The target is a type II toxin-antitoxin system RelE/ParE family toxin from Streptomycetaceae.

Target sequence: MAGGGPGAGYSIEIGPEVREWLQQCPLPEYRAVERAADRLVEDGELLSFPLSSHLGGGLRELRVGPMRITYWLAPGRRAVLADGLP

Starting nanobody, numbered sequentially along the chain: QVQLVESGGGLVQPGGSLRLSCAASGFTFSNYNMAWFRQAPGKEREGVSWLLTLIDAETYVDSVKDRFTISRHNANNTVYLQMNMLKPEDTAIYYCAASSNFLPGYRERYFDYWGQGTQVTVSS

The structures and binding effects below all come from computational prediction, not from measurement.

Design 1 makes L52R, L103Y and R109P. The binder's L52, in CDR2, rests on target Y30. In CDR3, L103 lies against target V33, E34 and A37, and R109 forms a salt bridge with target E42. The result is a large predicted loss, with no reliable binding geometry. Crowding at the leucine sites or the missing charge pair could be responsible. The starting nanobody remains the working design.

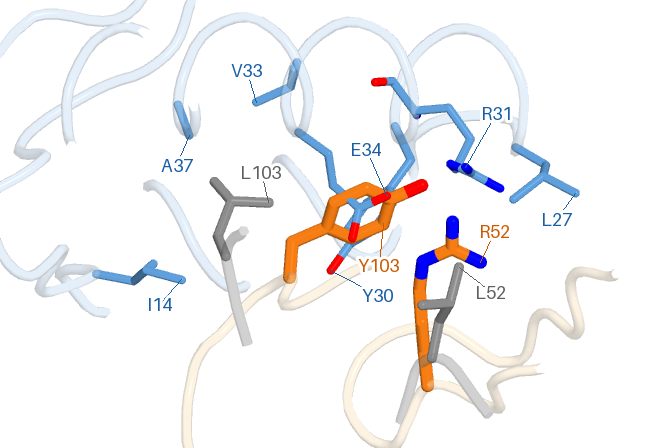
L103Y and L52R overlaid on the earlier pose near target Y30, V33 and E34, with old side chains gray, new ones orange and target residues blue. In every panel, a dashed line is a polar contact in that particular model; the text counts only contacts that most of the models share.

Design 2 tries P104G, Y106I, R109L and Y110F. In the binder, P104 covers the target's helix from E34 to V41, both tyrosines hydrogen-bond to target D38, and R109 pairs with E42. Predicted binding falls steeply, and the complex is uncertain. None of the replacement side chains can donate a hydrogen bond, which may suit this acidic surface poorly.

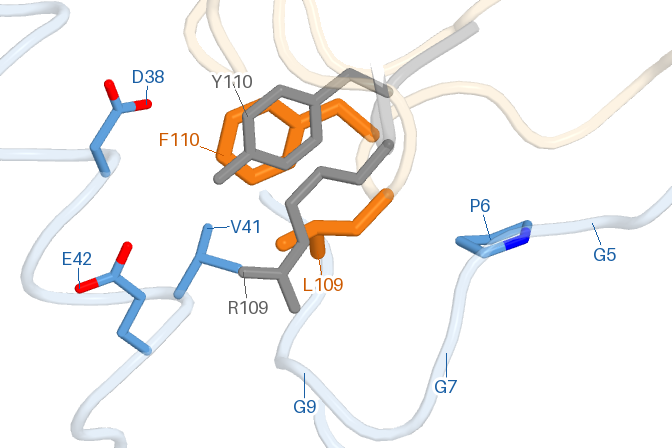
R109L and Y110F near target D38, V41 and E42.

Design 3 combines I55W, L103W and R107K. Binder I55 touches target Q23, L27 and Y30, L103 sits against the helix, and R107 bridges to target D38 and E42. A large predicted loss follows, without a dependable pose. Lysine keeps the charge, so the bulky tryptophans are the likelier cause.

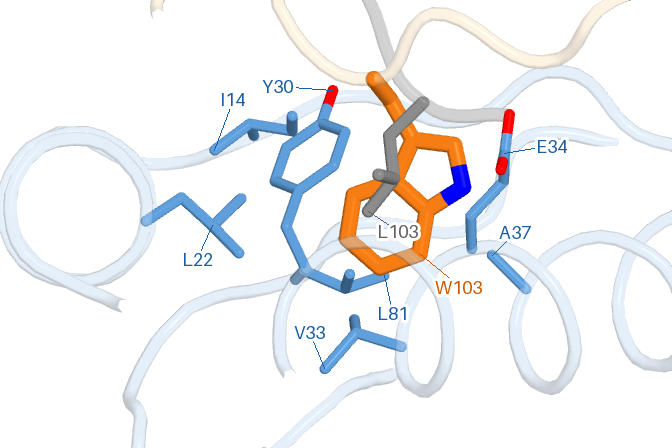
L103W among target I14, L22, V33 and A37.

Design 4 introduces L54Y, R107G, R109A and Y110G. Binder L54 nestles among target R19, L22, Q23 and Y30, while the other residues hold target D38 and E42. This is a predicted loss. The nanobody docks differently, with Y54 only grazing target I14 and the shortened CDR3 side chains making no lasting contact. Removing both arginines probably weakens the attraction to the acidic patch.

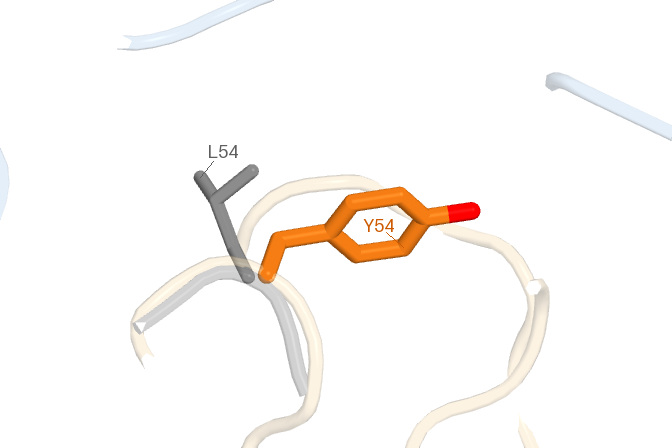
L54Y, with the old binder overlaid on the new pose and no target residue near enough to show.

Design 5 makes E58T, L103W, P104F and R109L. Binder E58 brushes target L27, L103 and P104 lie along the helix, and R109 reaches target E42. The predicted loss is large, and no clear pose emerges. Adjacent aromatic rings may be too much for the space around target A37.

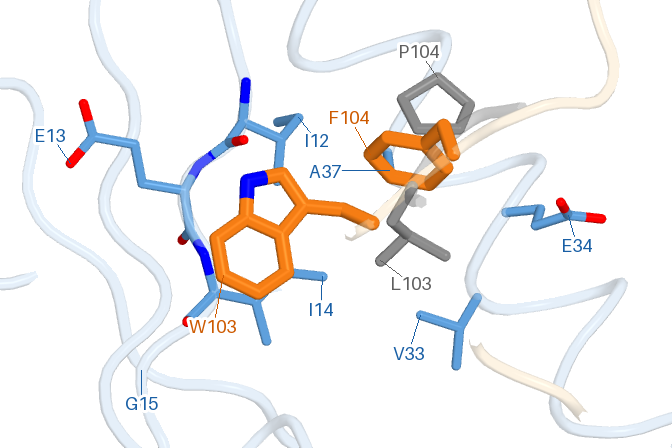
P104F and L103W overlaid on the earlier pose near target I12, I14 and A37.

Design 6 tests L54M, F102W, Y106R and Y110K. Binder L54 and F102 both touch target R19, F102 also makes a backbone hydrogen bond with Y30, and the tyrosines bond to D38. Again the predicted loss is large and the placement unreliable. Added positive charge near D38 seems unable to make up for altered packing.

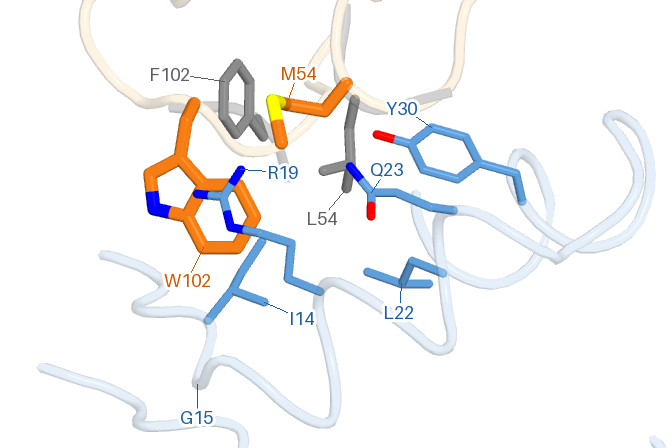
F102W and L54M overlaid on the earlier pose beside target R19, L22 and Y30.

Design 7 brings F29V, E58T and P104A. Binder F29, in CDR1, has no stable target contact, E58 skims target L27, and P104 meets E34, A37, D38 and V41. The changes give a large predicted loss and an unresolved complex. Alanine may cover too little of the helix, though the loops could also change shape.

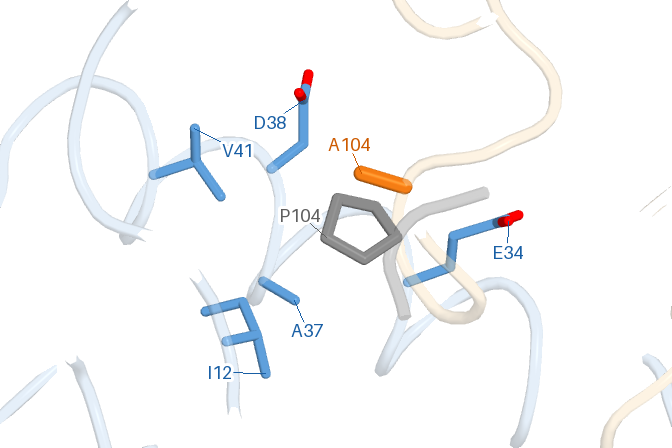
P104A facing target A37, D38 and V41.

Design 8 makes L54S, G105S and R107L. Binder L54 sits against target L22 and Y30, G105 lightly touches E34, and R107 pairs with D38 and E42. Predicted binding drops sharply, leaving no trustworthy pose. Giving up hydrophobic packing and a positive charge together is a plausible reason.

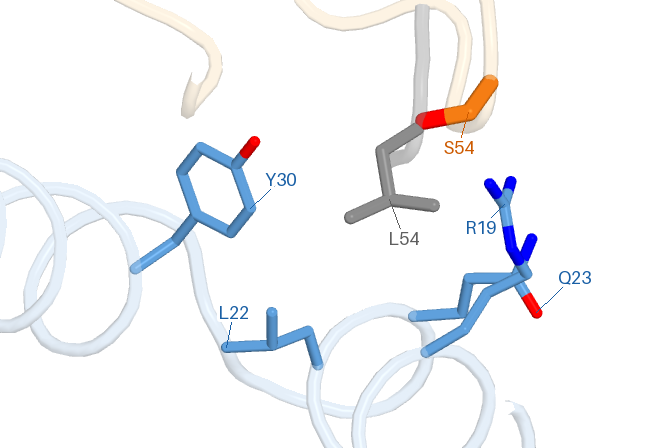
L54S overlaid on the earlier pose near target L22, Q23 and Y30.

Design 9 pairs T53A with G105S. Binder T53 has no regular target contact, and G105 just reaches target E34. This gives a predicted gain and becomes the working design. S105 hydrogen-bonds to E34 through both side chain and backbone, although L103 slips off target V33. A53 makes no contact, so the serine is the likelier contributor.

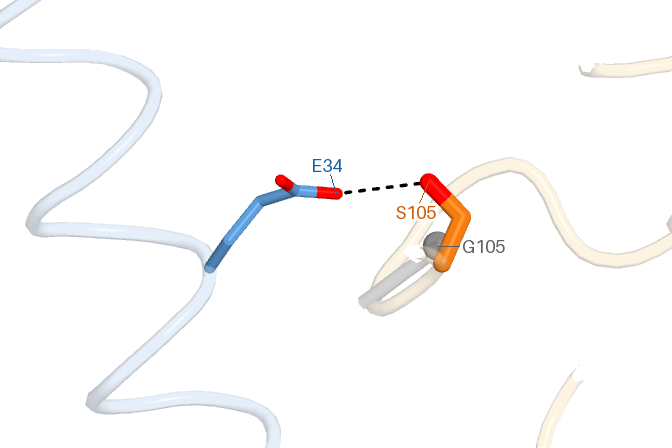
G105S beside target E34.

Design 10 applies I55N, A57W, L103Q and F111E. Binder I55 now touches target Q23 and Y30, and L103 touches I14, Y30, E34 and A37. A57 is free of the target, and F111 grazes its G3 and G4. The outcome is a large predicted loss, with uncertain docking. Polar amides probably fit the hydrophobic sites at 55 and 103 badly.

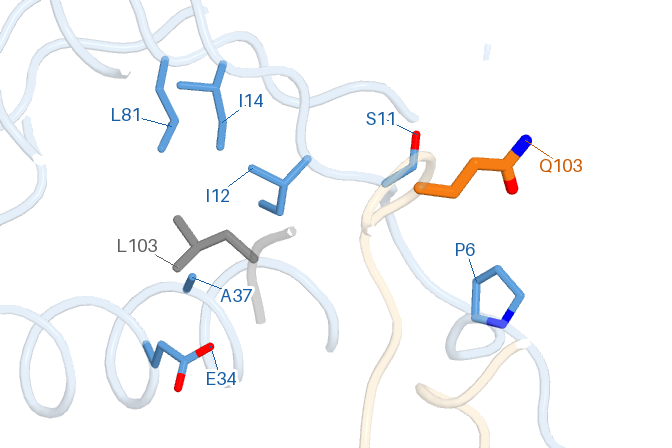
L103Q overlaid on the earlier pose near target I12, I14 and A37.

Design 11 makes T59D, P104L and Y106W. Binder T59 hydrogen-bonds to target R31, P104 touches A37, D38 and V41, and Y106 lies over E34 and R35 while bonding to D38. A predicted gain makes this the working design. D59 forms a salt bridge with target R31, L104 reaches I12 as well as A37 and V41, and W106 rests on E34. L103 adds target L22 and V33, while L54 loses its backbone bond to Q23. Charge pairing and fuller hydrophobic coverage may both contribute.

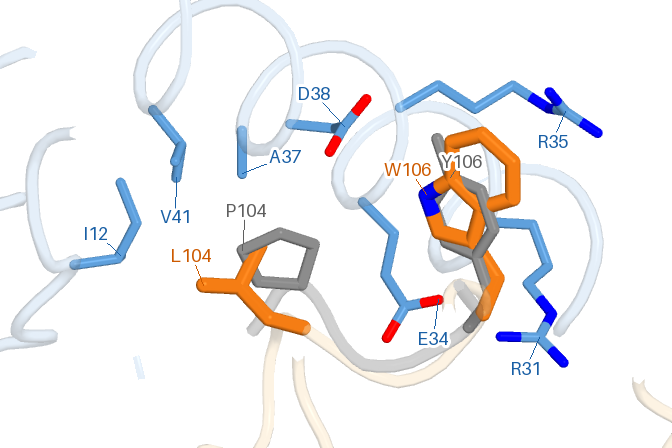
P104L and Y106W near target I12, E34, A37 and V41.

Design 12 adds F29V and reverses two changes with D59T and W106Y. Binder F29 is off the interface, D59 pairs with target R31, and W106 touches E34. Predicted binding is about level, and the working design stays. T59 only brushes R31, and Y106 hydrogen-bonds to target R35. Since L104 remains, it may explain much of the previous gain, unless these changes offset each other.

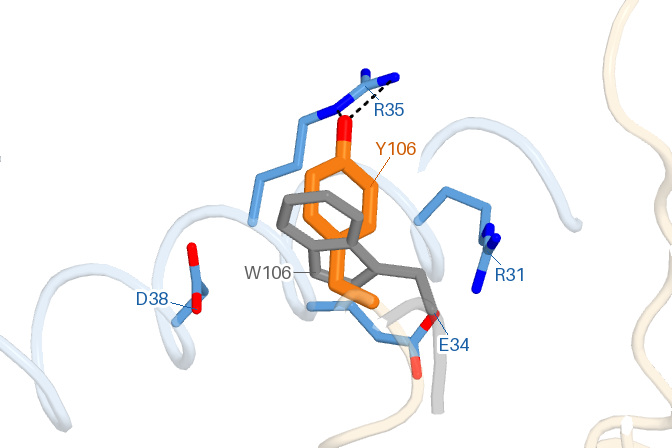
W106Y near target R31, E34 and R35.

Design 13 tries S105T and W106G. Binder S105 hydrogen-bonds to target R31 and E34, and W106 leans on E34. There is neither a clear predicted gain nor a loss, so the changes are not kept. T105 preserves the serine's bonds, and G106 makes a backbone bond with E34. A hydroxyl at 105 appears to matter more than a ring at 106.

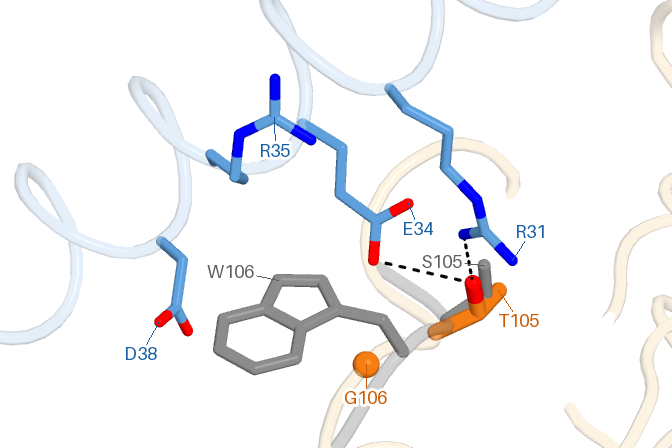
S105T and W106G beside target R31 and E34.

Design 14 makes F102Y, S105G and R109S. Binder F102 contacts target R19 and Y30, S105 bonds to R31 and E34, and R109 pairs with E42. Together they produce a predicted loss. Y102 keeps the old contacts, but G105 loses the hydrogen bonds and S109 touches target G4 instead of E42. The missing polar interactions are the likely cost.

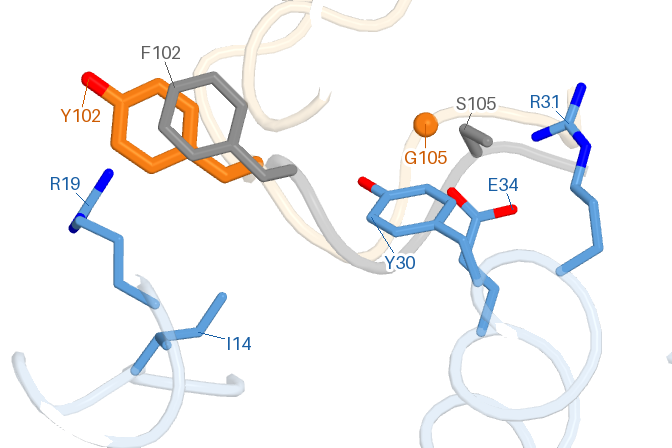
F102Y and S105G near target R19, Y30 and E34.

Design 15 combines A53T, E58T, R107K and Y110G. Binder A53 makes no contact, E58 skims target L27, R107 bridges to D38 and E42, and Y110 bonds to D38. The result is a predicted gain, and this becomes the working design. K107 keeps E42, G110 leaves the target, and R109 now engages D38 through a salt bridge and a bond to its backbone. Binder W50 also meets target R31. Removing the tyrosine may give R109 room, which would explain why Y110G does not help in design 4, where that arginine is absent.

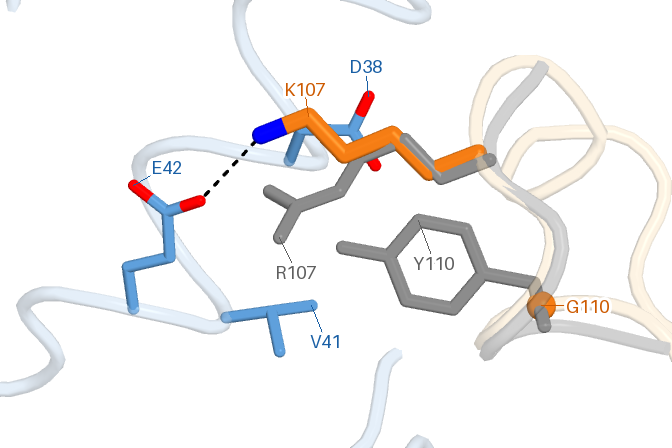
R107K and Y110G near target D38, V41 and E42.

Design 16 tests I55Y, F102L and L103I. Binder I55 touches target Q23, L27 and Y30, F102 meets R19 and Y30, and L103 fits among I14, L22, V33 and E34. The predicted loss is large, with no settled pose. All three replacements can pack hydrophobically, so shape probably matters here too.

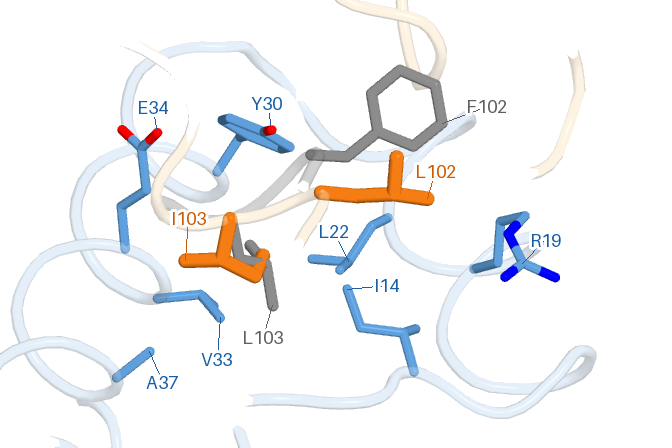
L103I and F102L overlaid near target I14, R19, L22 and V33.

Design 15 is the best overall, a large predicted gain over the start with a confidently modelled interface. It carries E58T, T59D, P104L, G105S, Y106W, R107K and Y110G.

Final sequence: QVQLVESGGGLVQPGGSLRLSCAASGFTFSNYNMAWFRQAPGKEREGVSWLLTLIDATDYVDSVKDRFTISRHNANNTVYLQMNMLKPEDTAIYYCAASSNFLLSWKERGFDYWGQGTQVTVSS

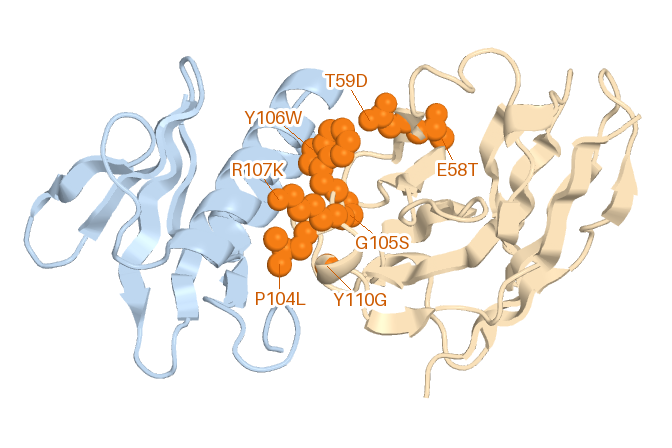
The final complex, with the target pale blue, the binder pale orange and side chains that differ from the start as orange spheres.

The predictions favor a binder that keeps L52, L54 and I55 around target Y30, F102 against R19, and L103 among I14, L22 and V33. Every design altering these positions shows a predicted loss, though always alongside other changes. At binder position 104 they favor leucine, which spans target I12, A37 and V41, and at 105 a serine or threonine to bond with E34. The acidic D38 and E42 appear to want R109 and a positive side chain at 107, with glycine suitable at 110 when R109 is present. Aspartate at 59 complements target R31 but seems dispensable, and 106 accepts tryptophan, tyrosine or glycine. The changes to avoid are bulky or polar replacements in the hydrophobic cluster and removal of the positive charges facing D38 and E42.